# Designing a nanobody against the ribonuclease P protein component

The target is the protein component of ribonuclease P, the enzyme that trims the 5′ ends of precursor tRNAs. The site spans a face of its β-sheet and the neighboring helices and loops.

Target sequence: MLKPNVLRRKKDFSAIYNKGKSVGERYVVLFCRKNGLPYNRTAFLASKKVGNAVKRNRARRLMKESYRDLEADVDKGYDFIWIARNTIVNLKCADVKKSMEAASRKSGTLKKGRGQTGDRV

Starting nanobody (VHH) sequence: EVQLVESGGGLVQPGRSLTLSCAASGFSFDDNYLGWYRQAPGKQRELVAAIILDFPASADSVKGRFTISRDNAKNSIYLQMNSLRPEDTALYYCAAKLFIDDDDKEYWGQGTQVTVSS

The predicted pose of the binder on its target:
């Protein structure tokens, strides 16, 4: 079963790395690029510096879980590549989410706050 | 002071090989983006190959022919170019992007010319 919101093709990764925007944060690095689709596509990668396969898989899961919570706050139509830095080891989802939110803000991919703030009350 | 110095360019016949070198000074290659770009006359600069936090990437046009490698002890990256074609003729640049907590920095070399001609 193929999920449409998952980056898979090597040429899509190459386009993001070549022509996209990149920002570094404490626990993650973000690459992003507009994709021309009505939805976002994501990939989650962990460097060998993170550790063994168990540690790398945990790092990917932390980023995936944190992104699930952040996704409502990001604009649509982007390709995202999230890369864990070795500083992510032994962190919890809340710490990782804060770093990913900061990266999203720095890259300019967060939605304006109008649809998600208390001013609708 | 950060510097990137490319070398190894030249004139070669189609089908031959070259190795480009890029020596870095003023920083180490830990936790960053390292890559080779090229610009042919009248064209935009394009990615050739890169190492991004241990993840390799390359352009489709050089897939299977060009290989990027890194030697941290010599603070250098290399581009092995095999089966060269006339369309590989370009000025080749070494580039580095340093991912740090607060401030990402991007650096470029002066370039080295590769000419592939009969």
């Amino acid at each position: 079963m193929l999920k449409p919101n998952v980056l898979r093709r090597k040429k899509d990764f190459s386009a993001i790395y070549n022509k996209g925007k990149s920002v570094g944060e404490r626990y993650v690095v973000l690459f992003c690029r507009k994709n021309g689709l009505p939805y976002n596509r994501t990939a989650f990668l962990a460097s060998k510096k993170v550790g063994n396969a168990v540690k790398r898989n945990r790092a990917r899961r932390l980023m995936k879980e944190s992104y699930r919570d952040l996704e409502a706050d990001v604009d649509k139509g982007y390709d995202f590549i999230w890369i864990a830095r070795n500083t992510i080891v032994n962190l919890k989802c809340a710490d990782v989410k804060k770093s990913m939110e900061a990266a999203s803000r720095k890259s300019g991919t967060l939605k304006k706050g109008r649809g998600q703030t208390g001013d609708r009350v | 002071e950060v510097q990137l110095v490319e070398s190894g360019g030249g004139l070669v016949q189609p089908g031959r090989s070259l190795t480009l070198s890029c020596a870095a000074s003023g920083f180490s290659f830990d936790d960053n983006y390292l890559g080779w770009y090229r610009q042919a006359p009248g064209k935009q600069r394009e990615l050739v190959a890169a190492i991004i936090l241990d993840f390799p990437a390359s352009a489709d046009s050089v897939k299977g022919r060009f290989t990027i490698s890194r030697d941290n002890a010599k603070n250098s990256i290399y581009l092995q170019m095999n089966s060269l074609r006339p369309e590989d003729t370009a000025l080749y640049y070494c580039a580095a992007k340093l991912f740090i907590d607060d401030d990402d920095k991007e650096y470029w070399g002066q370039g080295t010319q590769v000419t592939v001609s009969s």

Residues are numbered sequentially along each chain, not by an antibody scheme. All structures and binding outcomes here are predicted rather than measured. Each round mutates the best design so far, called the parent.

## Round 1: D101E

The binder's Asp101, in CDR3, only grazes target Gly24, Glu25, Arg26 and Lys106. What does lengthening it to glutamate do?

Predicted affinity is higher, and this design becomes the parent. Glu101 packs against target Arg26 and forms a salt bridge with it, probably thanks to the extra reach. Target Lys106 also gains a hydrogen bond with the Glu101 backbone and a salt bridge with binder Asp104.

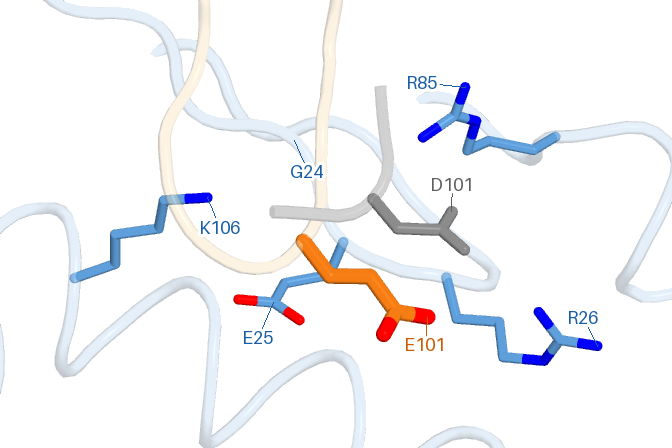
D101E, with the old side chain gray, the new one orange, and target Gly24, Glu25, Arg26, Arg85 and Lys106 blue. Here and below, any dashes link polar atoms that lie close in one sampled model; the discussion ignores those that don't recur across predictions.

## Round 2: I52M/L53I/D54T

In CDR2, Ile52 rests on target Tyr17 and Phe31, Leu53 on target Val29 and Ile83, and Asp54 on target Lys49. How do methionine, isoleucine and threonine fare in their places?

The variant is expected to be a far weaker binder and is dropped. No reliable pose emerges, so neither the new contacts nor the responsible mutation can be identified.

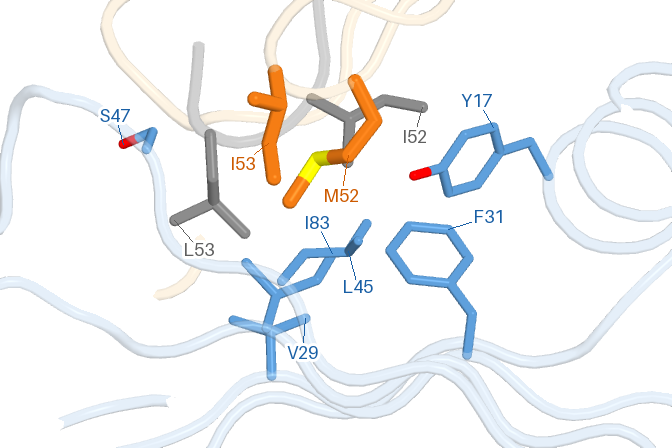
I52M and L53I with target Tyr17, Val29, Phe31 and Ile83.

## Round 3: Y33F/I100T/D102S

CDR1's Tyr33 lies against target Phe31. In CDR3, Ile100 skims target Gly24 and Lys106, and Asp102 skims the same lysine. What follows when the tyrosine loses its hydroxyl and the other two become threonine and serine?

Together the mutations are expected to enhance affinity, and all are kept. Phe33 stays on target Phe31, while the backbones of Thr100 and Ser102 hydrogen-bond to target Lys106. The loop may fit better around that lysine, though no single mutation can take the credit.

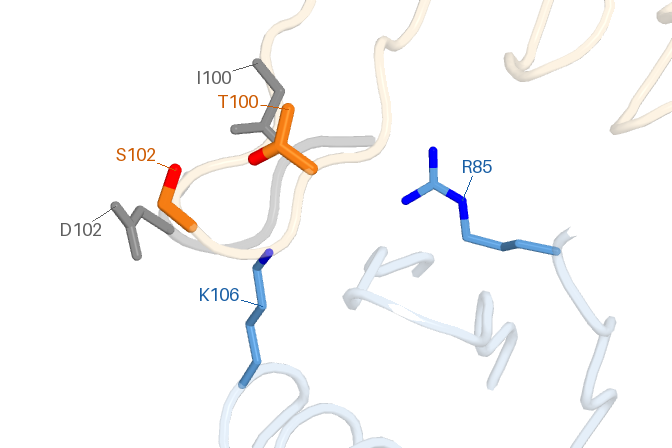
I100T and D102S with target Arg85 and Lys106.

## Round 4: F33V

Binder Phe33 packs against target Phe31. What if it shrinks to valine?

Predicted affinity is about the same, and the parent stays. Val33 hardly reaches target Phe31, and binder Phe99 also loses its packing there. An aromatic ring at position 33 appears dispensable.

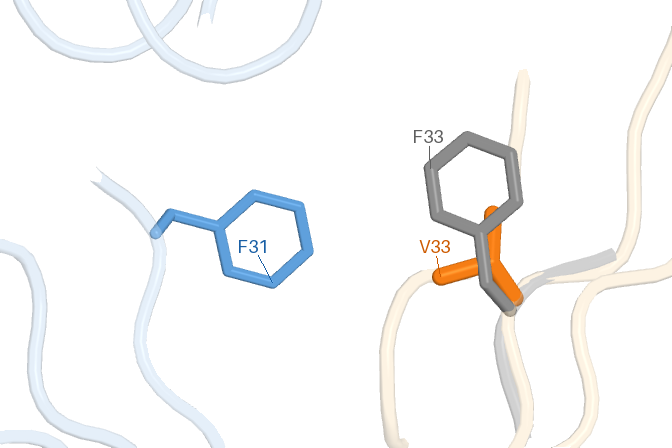
F33V with target Phe31.

## Round 5: F99M

CDR3's Phe99 spreads over target Ser22, Val23, Gly24, Val29 and Phe31, and its backbone hydrogen-bonds to target Arg85. How does a flexible methionine compare?

This design is predicted to bind more weakly, so Phe99 remains. Met99 keeps the backbone bond and the packing on target Val29 and Phe31, but no longer covers Ser22 through Gly24. Binder Lys97 and Asp104 lose hydrogen bonds to that strand's backbone, suggesting that the ring helps seat CDR3 along it.

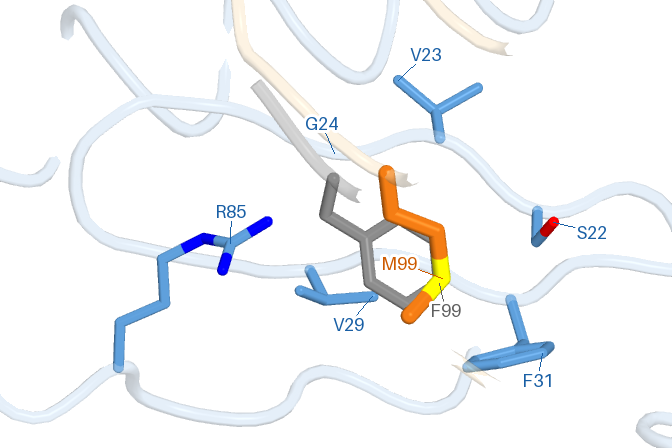
F99M with target Ser22, Val23, Gly24, Val29, Phe31 and Arg85.

## Round 6: D31V

CDR1's Asp31 makes only glancing contact with target Arg85 and Asn86. What does a hydrophobic valine do here?

The mutation is expected to hurt and is set aside. Val31 has no lasting target contact, and neighboring Asp30 loses its salt bridge to target Lys49. Asp31 may act indirectly, through the loop's shape or its charge near basic target residues.

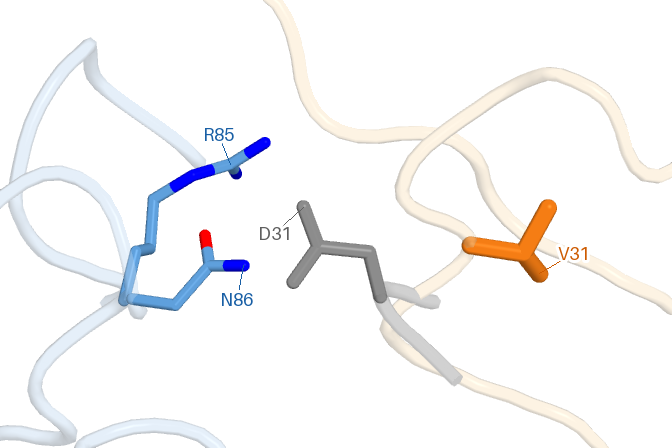
D31V with target Arg85 and Asn86.

## Round 7: F29V/E101D/D104S

CDR1's Phe29 makes no consistent target contact, and binder Glu101 pairs with target Arg26. CDR3's Asp104 meets the target by packing on Val23, hydrogen-bonding to the Gly24 backbone and forming a salt bridge with Lys106. What happens when all three shrink?

Predicted affinity is lower, and the parent stands. Val29 of the binder remains out of contact, Asp101 meets target Arg26 only backbone to backbone, and Ser104 just brushes target Ser22 and Gly24. The lost salt bridges are a plausible cause, although this round cannot separate the mutations.

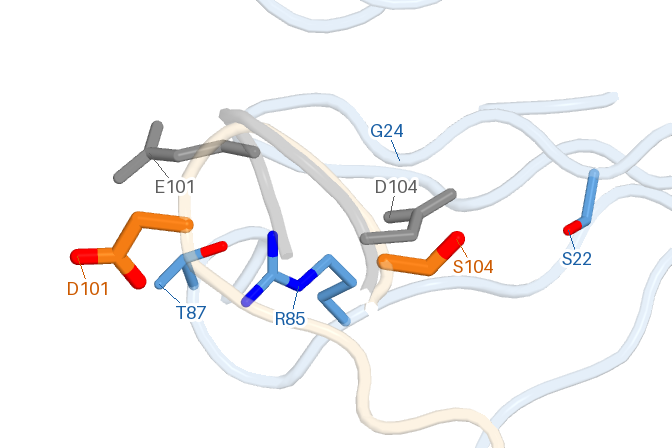
E101D and D104S, with the old binder laid onto the new pose, beside target Ser22, Gly24, Arg85 and Thr87.

## Round 8: T100W

Binder Thr100 hydrogen-bonds to target Lys106 through its backbone. What is the effect of tryptophan here?

It is expected to reduce affinity sharply, so Thr100 stays. Trp100 finds no stable partner, binder Lys97 loses its bond to the backbone of target Ser22, and binder Phe99 comes off target Ser22 and Val23. The bulky indole probably disturbs how the loop sits.

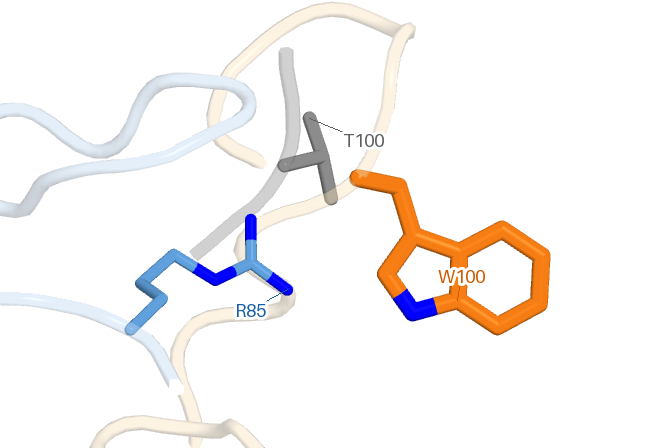
T100W with target Arg85.

## Round 9: A57T

CDR2's Ala57 sits against target Tyr17. How does the larger threonine fare?

The variant is predicted to bind more tightly and becomes the parent. Thr57 packs on the same tyrosine, while binder Asp54 loses its contacts with target Ser47. Threonine may fill the space better, but the contacts do not clearly explain the gain.

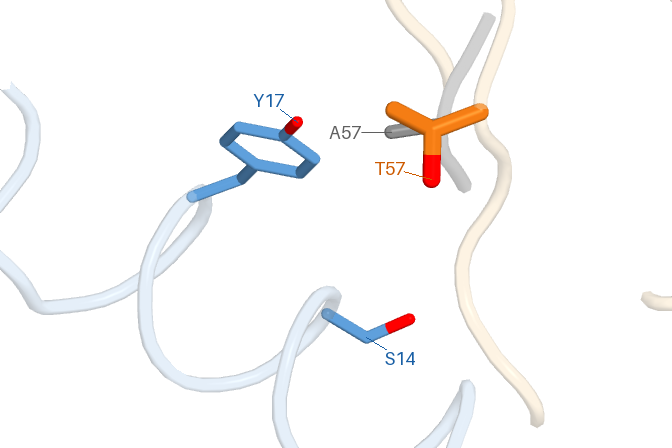
A57T with target Ser14 and Tyr17.

## Round 10: L53N

Binder Leu53 nestles against target Val29 and Ile83. What does asparagine, similar in size but polar, do there?

Predicted affinity is far lower, and Leu53 is retained. Asn53 lies against target Ser47 instead, and binder Phe55 also loses target Ile83. An amide is likely a poor match for this hydrophobic patch, and new contacts elsewhere do not compensate.

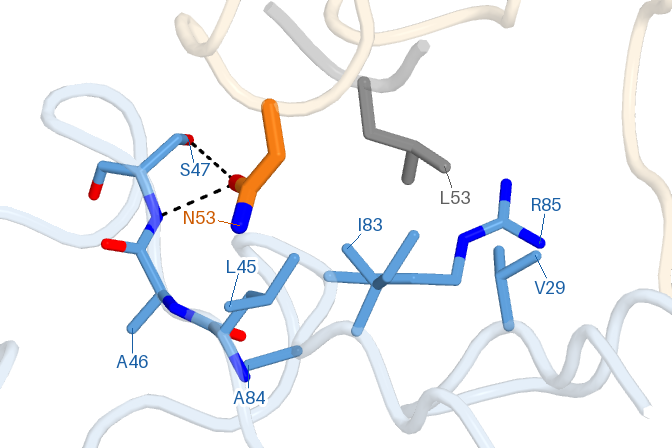
L53N with target Val29, Leu45, Ser47 and Ile83.

## Round 11: F33W

The parent's Phe33 still leans on target Phe31. What if it grows to tryptophan?

The result is expected to be a weaker binder and is discarded. Trp33 keeps that contact, but framework Leu47 loses its packing on target Tyr17 and its backbone bond to target Asn18. Since valine is tolerated, excess bulk is the likely problem.

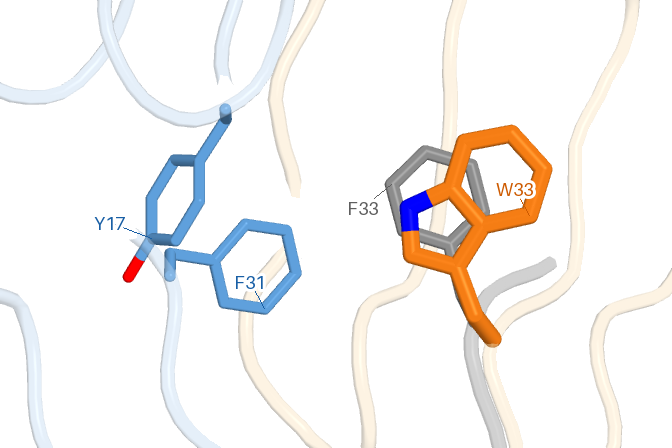
F33W with target Phe31.

## Round 12: F99I

Binder Phe99 covers target Ser22 through Gly24 as well as Val29 and Phe31. How does a branched isoleucine compare?

It is expected to hurt greatly, and the parent is unchanged. Like methionine, Ile99 keeps target Val29, Phe31 and Arg85 but gives up Ser22 through Gly24. Binder Leu47 and Phe55 lose contacts too, so this position seems to need a ring's shape as well as hydrophobicity.

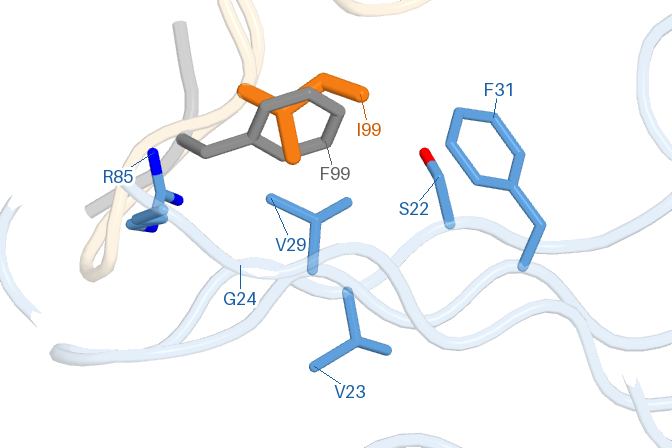
F99I with target Ser22, Val23, Gly24, Val29, Phe31 and Arg85.

## Round 13: S102Y

The backbone of binder Ser102 hydrogen-bonds to target Lys106. What comes of placing tyrosine here?

Predicted affinity is essentially unchanged, and Ser102 stays. Tyr102 makes the same backbone bond, which may be why the side chain matters little in this swap.

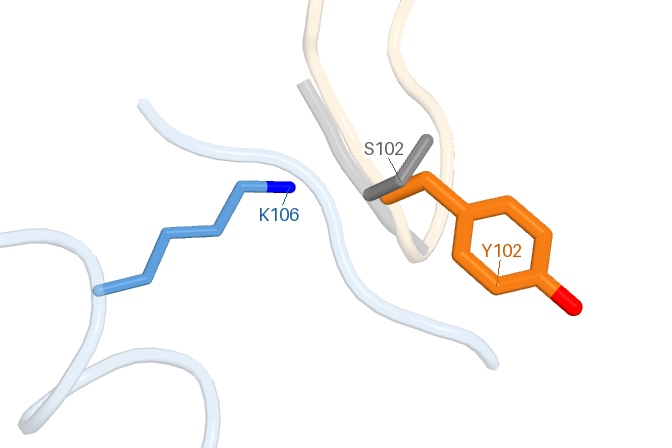
S102Y with target Lys106.

## Round 14: D104T

Binder Asp104 engages target Val23, the Gly24 backbone and Lys106. What does an uncharged threonine do?

The design is predicted to bind more weakly and is not kept. Thr104 only skims target Ser22 through Gly24, with neither the hydrogen bond nor the salt bridge. As with serine in round 7, the missing carboxylate is a likely reason.

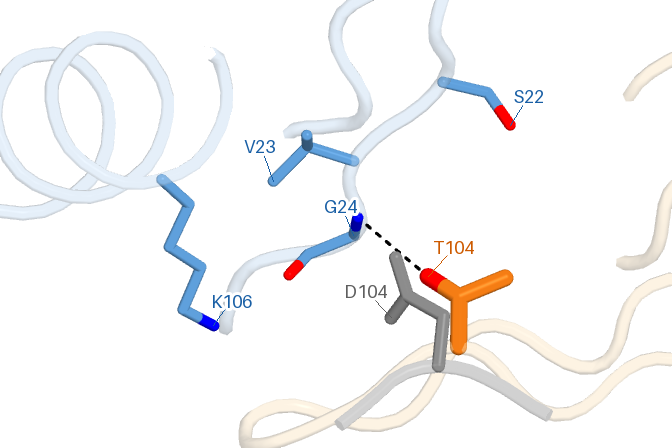
D104T with target Ser22, Val23, Gly24 and Lys106.

## Round 15: T100E

Binder Thr100 offers its backbone to target Lys106. What happens with glutamate in its place?

The mutation is expected to reduce affinity greatly and is dropped. Glu100 scarcely meets target Gly24 and Lys106, losing the backbone bond without forming a salt bridge. Isoleucine and tryptophan also lack that bond, so a compact side chain may suit the loop's geometry best.

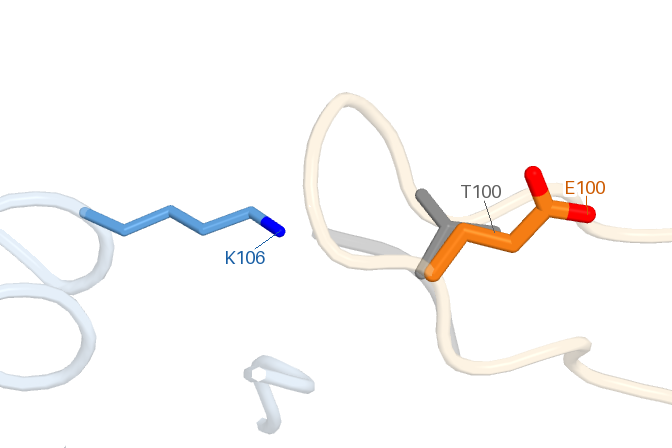
T100E with target Lys106.

## Round 16: F99H

The ring of binder Phe99 spans target Ser22 through Gly24, Val29 and Phe31. How does histidine's smaller, polar ring fare?

This variant is expected to be a much weaker binder, so Phe99 stays. His99 keeps most of the packing and adds hydrogen bonds to target Ser22 and the Gly24 backbone, but misses Phe31. Binder Leu53 also slips off target Val29. The new bonds probably cannot repay the cost of burying a polar ring.

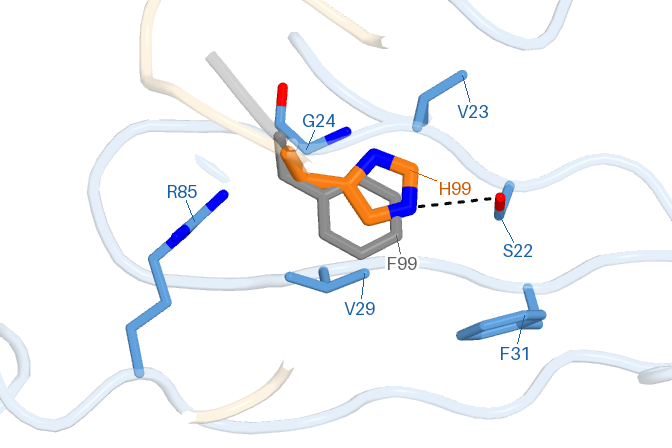
F99H with target Ser22, Val23, Gly24, Val29, Phe31 and Arg85.

## The resulting design

The best design is the one from round 9, carrying Y33F/A57T/I100T/D101E/D102S. Its predicted affinity is far higher than the starting nanobody's, and its interface is modelled with moderate confidence.

Final sequence: EVQLVESGGGLVQPGRSLTLSCAASGFSFDDNFLGWYRQAPGKQRELVAAIILDFPTSADSVKGRFTISRDNAKNSIYLQMNSLRPEDTALYYCAAKLFTESDDKEYWGQGTQVTVSS

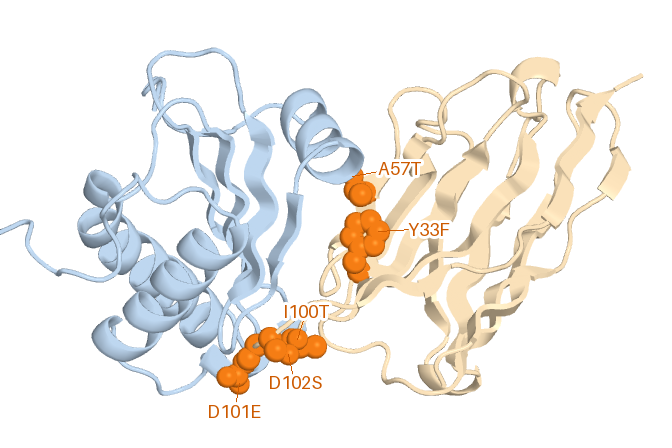
The whole final complex, with the target pale blue, the binder pale orange and the side chains that differ from the start as orange spheres.

## What this target wants from a binder

The predictions favor a hydrophobic center. Binder Phe99 covers target Ser22 through Gly24, Val29 and Phe31, and binder Leu53 covers target Val29 and Ile83. The binder's Ile52 and Phe55 extend this surface, though neither is tested alone. Threonine is preferred to alanine at binder position 57, and position 33 accepts phenylalanine or valine.

Around that center, they favor acids that reach the target's basic residues: binder Glu101 to Arg26, Asp104 to Lys106 and, apparently, Asp30 to Lys49, with binder Asp31 left in place. Target Lys106 also meets the CDR3 backbone, where position 100 does best with threonine and position 102 takes serine or tyrosine.

In the binder, the predictions disfavor aliphatic or polar replacements for Phe99, asparagine at 53, valine at 31, tryptophan at 33 or 100, and a neutral residue at 104. They also disfavor glutamate at 100, a reminder that an acid placed near a lysine does not necessarily pair with it.